# Reworking a minibinder against a Microbispora cold-shock domain protein

The starting design is a helical minibinder of 93 residues. Its second and third helices lie across the aromatic strands and neighbouring loops of the target, a CSD domain-containing protein from Microbispora.

Starting design: DDLFEELSRPENITDETQRAAMQRLVNVMIAVERRLPPERAAEFEEEFIDEMIEFYRIMSRAIRSPASRRRRLLRRLRRAYNRMKRLVRRFLQ

Target: MSPAAGVLALPAFNADTQSCPLTQPCAADPGGAEWRSKKEKQLSEGTVKWFNAEKGFGFIAPDDGTADVFVHYSAINANGYRSLDQNQRVSYVTVQGDKGPQAEQVTPL

Structure prediction before any mutation:
């Protein structure tokens, strides 16, 4: 099997070369759809335990039962209204702040 | 001050009590800010929210802790509450 003959005939020259350490040849194959967030930070999921939209902050209870995480409205990735409802499911990234763990990149699920 | 008296009983330390306490503290903060000039209100809010975060976390630990450790956590909770009360008095003097 000598695929060399066909490789560089492709006009896609190297744009798709990023990576095909694959189990299958990268014939523009979609498998790359494993695009989803393999490069993300340590994402966690949780439920909003309390949130006050007027002051724009609240707390998320992690699903694994660890310490509750502070969330500020500016960390919410939502279009328009940056607020959360009680018991709203969310995903977030935990960072260590001066006041303990706090959530960033909070996204409603 | 009534809030802490309710929390001094062991059965009053639940997630429901925690949420109620936080909501009440927000209401207090709003009421205080309405009595202050905008510049002072912003200064107060920043400090008050810092204390609210500490209060919340101590209470969360107390909810999860065995009774032997809970006593210490309740003492810390009282101190945090008293700091918030002093903060209110300082700004409303």
């Amino acid at each position: 099997m000598s695929p060399a003959a066909g490789v560089l005939a492709l006009p896609a020259f190297n744009a798709d070369t990023q990576s095909c350490p694959l189990t299958q040849p990268c014939a523009a194959d979609p498998g790359g759809a494993e695009w989803r967030s393999k490069k993300e930070k340590q994402l966690s999921e949780g439920t909003v335990k309390w949130f006050n939209a007027e002051k724009g902050f609240g707390f998320i209870a992690p699903d694994d039962g660890t310490a509750d995480v502070f969330v500020h409205y500016s960390a919410i990735n939502a279009n328009g209204y940056r607020s959360l409802d009680q018991n709203q499911r969310v995903s977030y990234v935990t960072v260590q702040g001066d006041k303990g763990p706090q959530a960033e990149q909070v996204t409603p699920l | 001050d009534d809030l802490f008296e309710e929390l001094s009983r062991p059965e009053n330390i639940t997630d429901e009590t925690q949420r109620a306490a936080m909501q009440r503290l927000v209401n207090v903060m709003i009421a205080v800010e309405r009595r202050l000039p905008p510049e002072r209100a912003a200064e107060f809010e920043e400090e008050f929210i810092d204390e609210m975060i500490e209060f919340y976390r101590i209470m969360s630990r107390a909810i999860r802790s065995p009774a032997s450790r809970r006593r210490r956590l309740l003492r810390r909770l009282r101190r945090a509450y008293n700091r918030m009360k002093r903060l209110v008095r300082r700004f409303l003097q």

The binder covers the target's Trp50, Phe57, Phe59 and Phe70, and forms salt bridges to the target's Lys49, Lys55 and Lys99. All structures and binding changes here are computational predictions, not experimental observations. Each candidate is built on the best design so far, called the baseline.

## 1. Methionine 22 to tryptophan, isoleucine 53 to valine

The binder's Met22 (helix 2) rests on target Trp50, and its Ile53 (helix 3) on target Phe59, Phe70 and Lys99. Together, the replacements are predicted to impair binding and are dropped. The tryptophan also reaches target Phe57 and Phe59, while the valine loses Lys99. Either could be responsible.

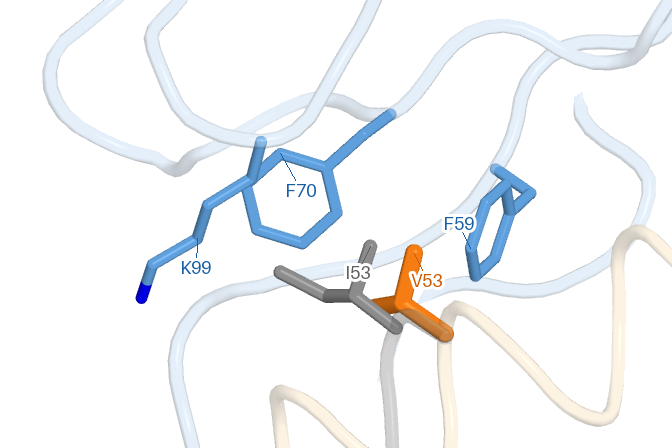
Isoleucine 53 to valine beside target Phe59, Phe70 and Lys99, with the old side chain gray, the new one orange and target residues blue. Here and below, any dashes link polar atoms that lie close in one sampled model; the text goes by what most predictions agree on, which may be fewer bonds.

## 2. Serine 65 to alanine

Ser65 sits in a binder loop with no steady target contact. Predicted binding is about the same, so the baseline stands. Alanine finds no partner either, which suggests the hydroxyl matters little.

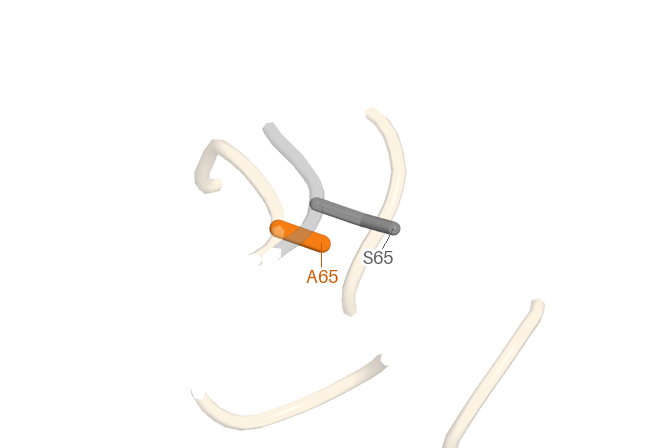
Serine 65 to alanine, with no target residue close enough to draw.

## 3. Glutamate 6 to arginine, isoleucine 53 to arginine

The binder's Glu6 (helix 1) has no lasting target partner, whereas its Ile53 meets target Phe59, Phe70 and Lys99. This candidate is predicted to improve binding and becomes the baseline. Binder Arg6 stays off the interface, and Arg53 lies against target Phe70 and Lys99. Arginine's long stem and polar tip may suit this boundary between rings and loop, but the pair's effects cannot be separated.

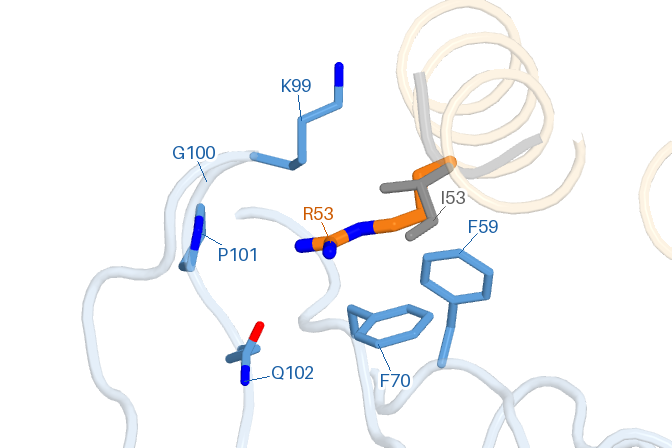
Isoleucine 53 to arginine among target Phe59, Phe70 and Lys99 through Gln102.

## 4. Valine 26 to alanine

On binder helix 2, Val26 touches target Trp50, Asn52 and Phe57. Trimming it is predicted to improve binding, and alanine is carried forward. It keeps only the Trp50 contact, but binder Met29 now reaches target Phe57, and new hydrogen bonds join binder Gln23 to target Trp50 and binder Arg53 to the target's Lys99 backbone. The benefit may come from these other residues settling in.

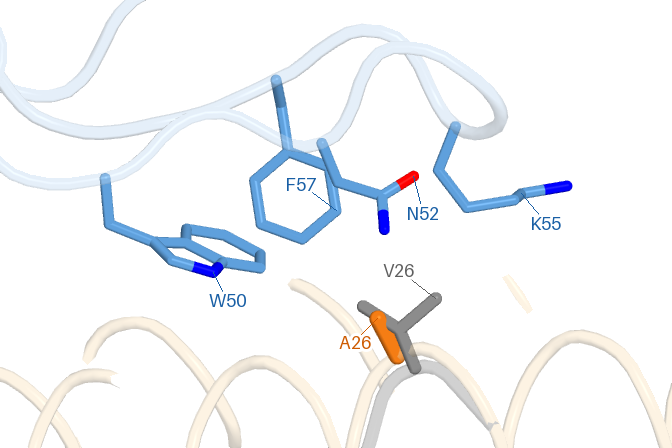
Valine 26 to alanine near target Trp50, Asn52, Lys55 and Phe57.

## 5. Tyrosine 56 to asparagine

Tyr56, on binder helix 3, lies against target Phe59 and Asp68 and hydrogen-bonds to the latter. Asparagine is predicted to impair binding, so tyrosine stays. The hydrogen bond and Phe59 contact survive, but packing against Asp68 goes, as does binder Asp15's salt bridge to target Lys49. A small amide probably fills this space less well than a ring.

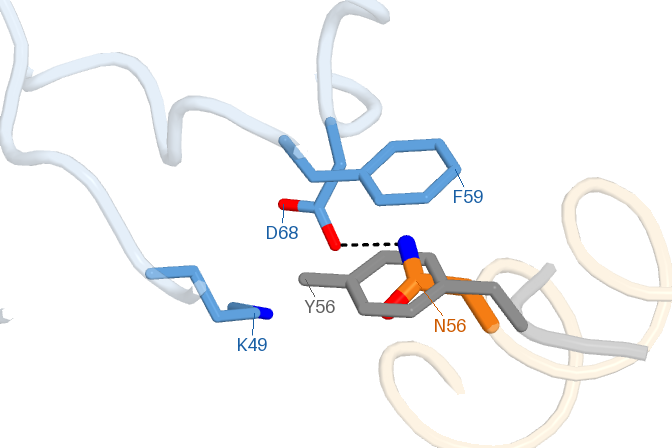
Tyrosine 56 to asparagine with target Lys49, Phe59 and Asp68.

## 6. Glutamate 45 to aspartate

From binder helix 3, Glu45 both leans on target Lys55 and forms a salt bridge with it. The shorter acid is predicted to impair binding and is set aside. It keeps the bridge but loses the packing, so reach seems to count alongside charge.

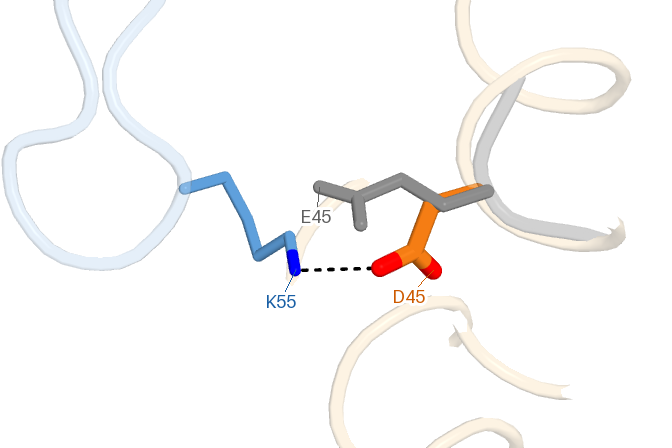
Glutamate 45 to aspartate beside target Lys55.

## 7. Aspartate 2 to proline

Asp2, at the start of binder helix 1, makes no steady contact with the target. The replacement is predicted to improve binding and joins the baseline. Proline makes no contact either, so the interface offers no explanation. It often fits a helix's first turn, and an effect on the binder's own fold is possible.

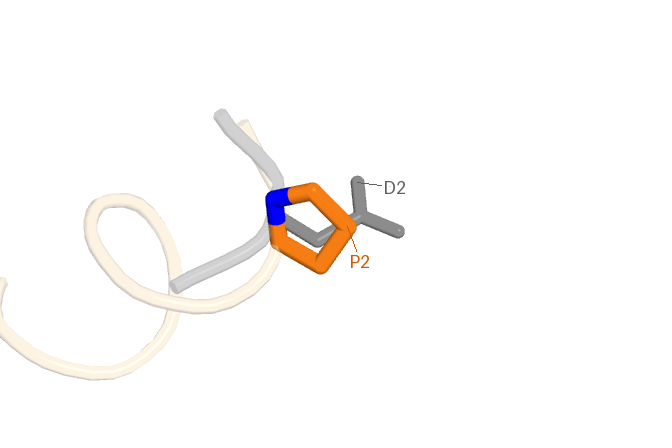
Aspartate 2 to proline, with no target residue within drawing range.

## 8. Glutamate 33 to alanine, glutamate 45 to threonine

The binder's Glu33 and Glu45 form salt bridges to target Lys55 from helices 2 and 3. Replacing both is predicted to impair binding severely, and both glutamates stay. The candidate cannot be placed reliably on the target, so its contacts are unknown. The two acids likely act as an anchor, though Glu33's own share is untested.

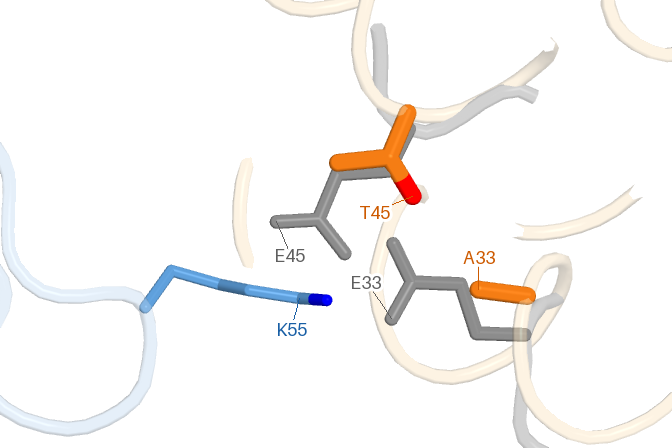
Glutamate 33 to alanine and glutamate 45 to threonine around target Lys55.

## 9. Arginine 53 to tyrosine

In the current baseline, binder Arg53 touches target Phe59, Phe70 and Lys99 and hydrogen-bonds to the backbone of Lys99 and Pro101. Tyrosine is predicted to impair binding greatly and is discarded. It touches the same three residues but makes neither hydrogen bond, and binder Met22, Met29 and Ile49 each lose an aromatic contact. A rigid ring apparently cannot stand in for arginine's flexible reach and multiple donors.

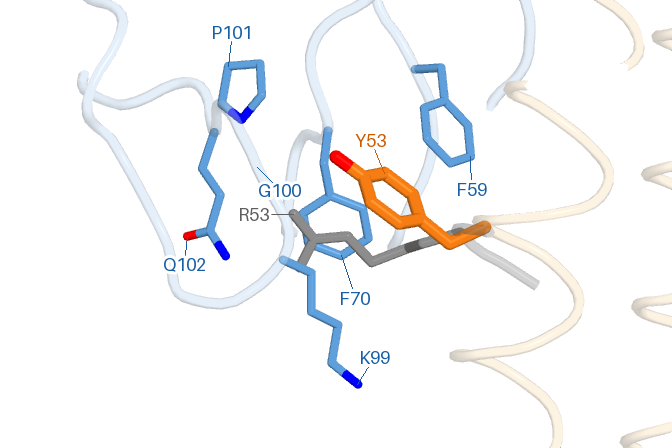
Arginine 53 to tyrosine among target Phe59, Phe70 and Lys99 through Gln102.

## 10. Glutamine 23 to aspartate

Gln23, on binder helix 2, hydrogen-bonds to target Trp50. With aspartate, predicted binding hardly moves, and the baseline is unchanged. Binder Asp15 and Arg19 lose some packing, but the bond persists, presumably because either side chain can accept it from the indole NH.

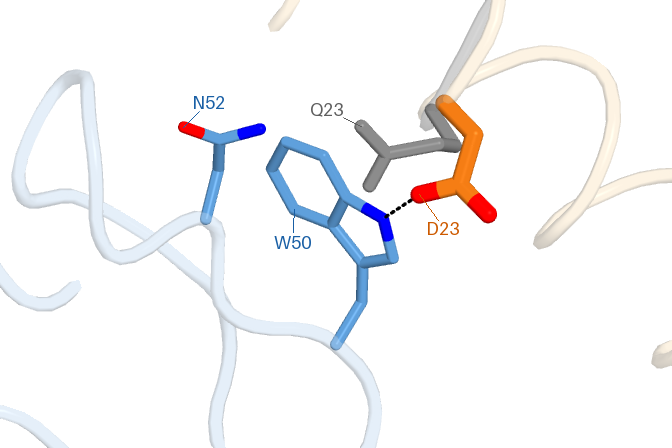
Glutamine 23 to aspartate near target Trp50 and Asn52.

## 11. Methionine 22 to leucine, tyrosine 56 to glutamate

Binder Met22 covers target Trp50 and Phe59, while binder Tyr56 engages target Phe59 and Asp68. The combination is predicted to impair binding and is not kept. Leucine retains both partners, but glutamate loses the hydrogen bond and puts a negative charge beside Asp68. Repulsion is a plausible cause, although leucine cannot be cleared.

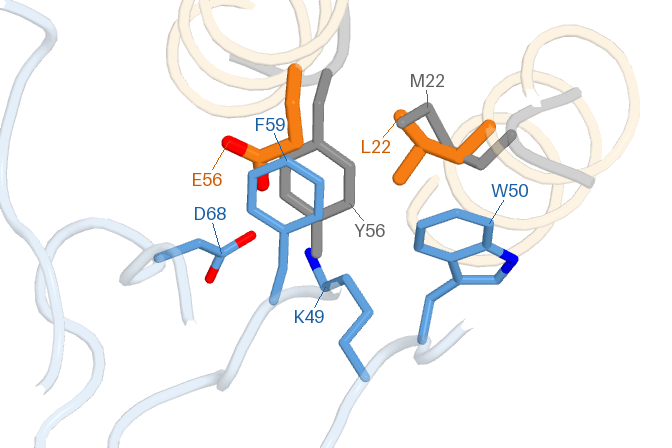
Methionine 22 to leucine and tyrosine 56 to glutamate with target Lys49, Trp50, Phe59 and Asp68.

## 12. Glutamine 18 to arginine

On binder helix 2, Gln18 hydrogen-bonds to target Lys49. The replacement is predicted to leave binding much as it is, so glutamine remains. Arginine gains a salt bridge to target Asp68 but sits near the positive Lys49, and the effects may cancel.

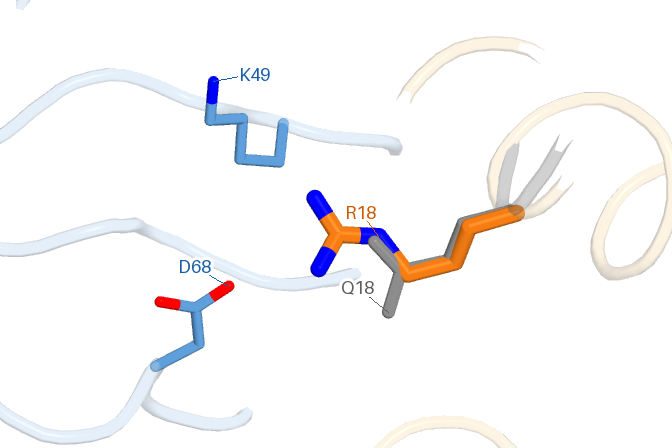
Glutamine 18 to arginine with target Lys49 and Asp68.

## 13. Arginine 53 to methionine, arginine 64 to glutamate

Binder Arg53 combines packing with bonds to the target backbone, while Arg64, further along helix 3, only grazes target Gly65, Thr66 and Ala67. This candidate is predicted to impair binding sharply and is dropped. Methionine still meets target Phe59, Phe70 and Lys99 but makes no backbone bonds, and the glutamate has no steady partner. Binder Arg57 picks up a bond to the target's Pro101 backbone. The result fits a need for arginine's donors at position 53, though the charge reversal may contribute.

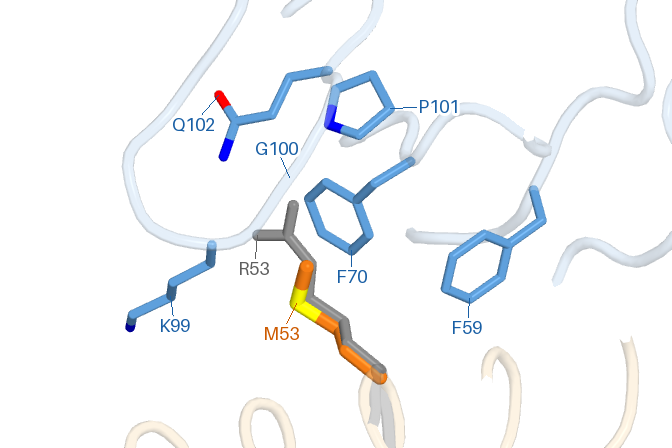
Arginine 53 to methionine among target Phe59, Phe70 and Lys99 through Gln102.

## 14. Aspartate 15 to glutamate

Asp15, early in binder helix 2, sits against target Lys49 in a salt bridge. No real change in binding is predicted, and aspartate stays. Glutamate preserves both packing and bridge, which seems sufficient even though binder Gln18 loses its bond to that lysine.

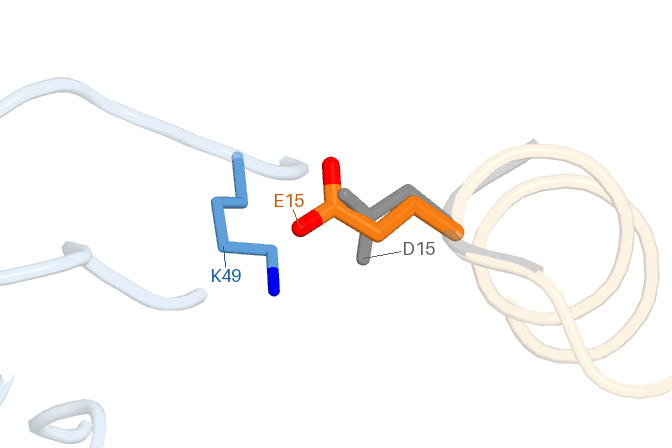
Aspartate 15 to glutamate beside target Lys49.

## 15. Isoleucine 30 to methionine, methionine 52 to lysine

The binder's Ile30 (helix 2) touches target Glu54 and Lys55, and its Met52 (helix 3) rests on target Phe57. The pair is predicted to impair binding heavily and is rejected. No dependable bound arrangement emerges. Burying a lysine's charge against Phe57 would probably be costly, but neither replacement is tested alone.

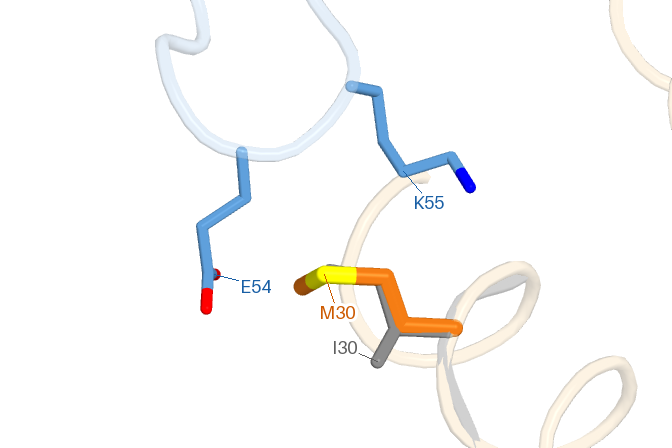
Isoleucine 30 to methionine, overlaid on the baseline's pose, near target Glu54 and Lys55.

## 16. Aspartate 50 to serine

Binder Asp50, on helix 3, lies along target Lys99 and pairs with its charge. Predicted binding holds roughly level, leaving the baseline in place. Serine hydrogen-bonds to the lysine instead, suggesting that this salt bridge is replaceable.

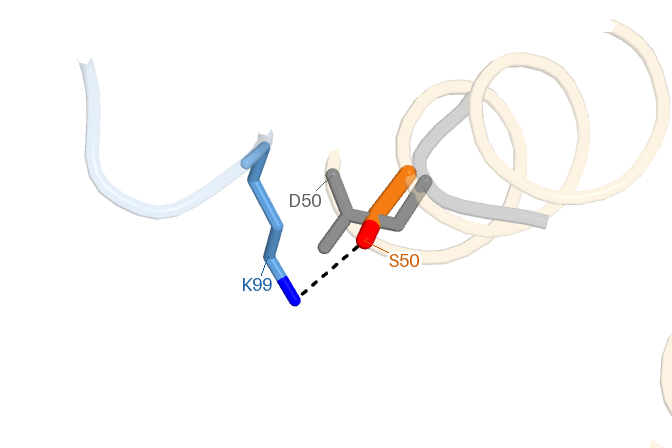
Aspartate 50 to serine beside target Lys99.

## 17. Arginine 19 to proline, methionine 29 to leucine

On binder helix 2, Arg19 touches target Trp50 and Gln86, and Met29 touches target Lys55 and Phe57. The candidate is predicted to bind about equally well and is not adopted. Proline adds target Lys49, while leucine gives up Phe57 and some contacts elsewhere lapse. Both may be tolerated, or their effects may offset each other.

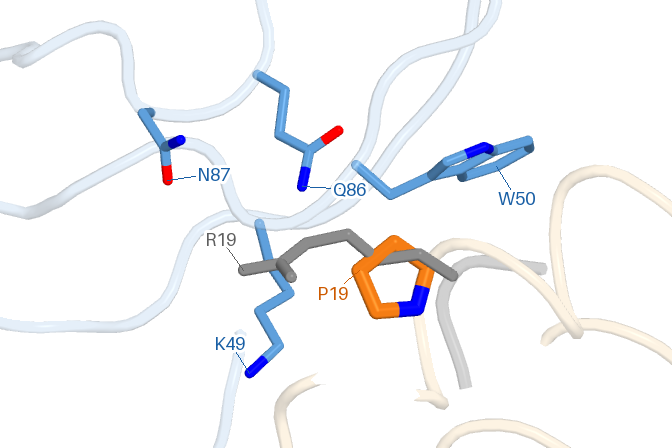
Arginine 19 to proline near target Lys49, Trp50, Gln86 and Asn87.

## 18. Alanine 26 to isoleucine

Binder Ala26 touches only target Trp50. Enlarging it makes little difference to predicted binding, so alanine remains. Isoleucine reaches target Asn52 and Phe57, as valine does, while other contacts come and go. Small size alone therefore seems not to explain alanine's advantage over valine.

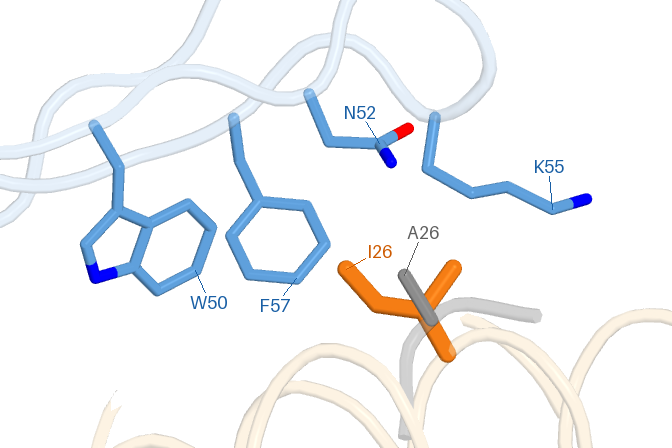
Alanine 26 to isoleucine near target Trp50, Asn52, Lys55 and Phe57.

## 19. Isoleucine 49 to methionine

Binder Ile49, on helix 3, spans target Phe57 and Phe70. Methionine is predicted to impair binding and is left out. It holds only Phe57, while binder Met22 loses target Phe59 and binder Arg53 loses its bond to target Pro101. The branched shape probably fits the two rings better.

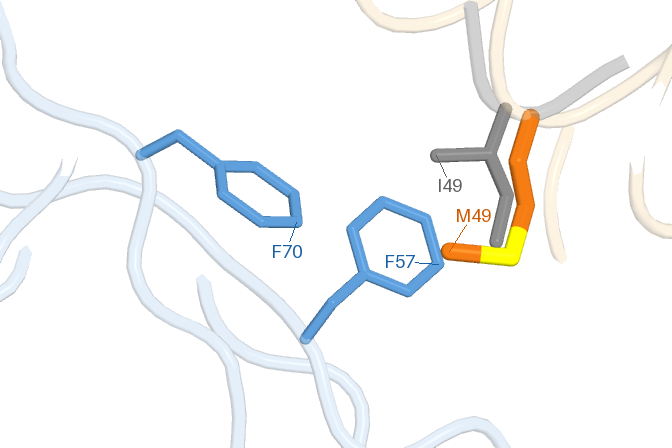
Isoleucine 49 to methionine with target Phe57 and Phe70.

## The final design and what the target wants

The best design is candidate 7, which is predicted to bind far better than the start, with a confidently modelled interface. It carries aspartate 2 to proline, glutamate 6 to arginine, valine 26 to alanine and isoleucine 53 to arginine.

Final design: DPLFERLSRPENITDETQRAAMQRLANVMIAVERRLPPERAAEFEEEFIDEMREFYRIMSRAIRSPASRRRRLLRRLRRAYNRMKRLVRRFLQ

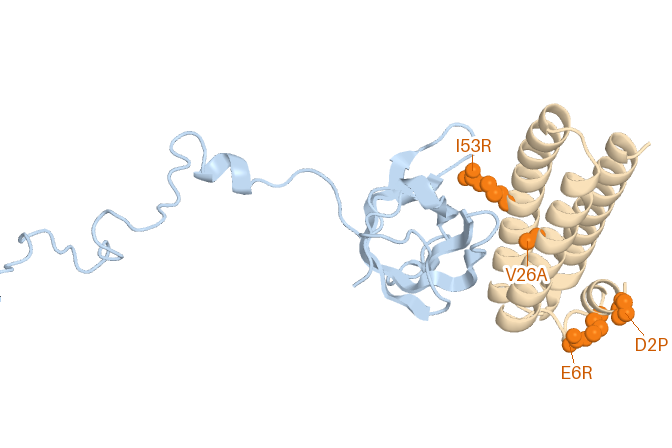
The final complex, with the target pale blue, the binder pale orange and side chains that differ from the start as orange spheres.

The predictions favor a nonpolar cover over the target's aromatic face, supplied by binder Met22, Ala26, Met29, Ile49 and Met52. Fit appears to matter more than bulk: position 49 prefers isoleucine to methionine, while position 26 accepts alanine or isoleucine.

Around that cover, they favor side chains that pack and make polar bonds at once. Binder Arg53 reaches the target backbone at Lys99 and Pro101, binder Tyr56 links target Phe59 and Asp68, and binder Glu45, alongside Glu33, holds target Lys55. Binder positions 15, 18, 23 and 50 tolerate the polar alternatives tried, and proline is favored at position 2, away from the interface.

The changes to avoid, on these predictions, are removing arginine's backbone bonds at 53, losing the ring at 56, shortening the acid at 45 and stripping both acids from around target Lys55. A negative charge beside target Asp68 or a positive one against target Phe57 also looks unfavorable, though that evidence comes only from paired replacements.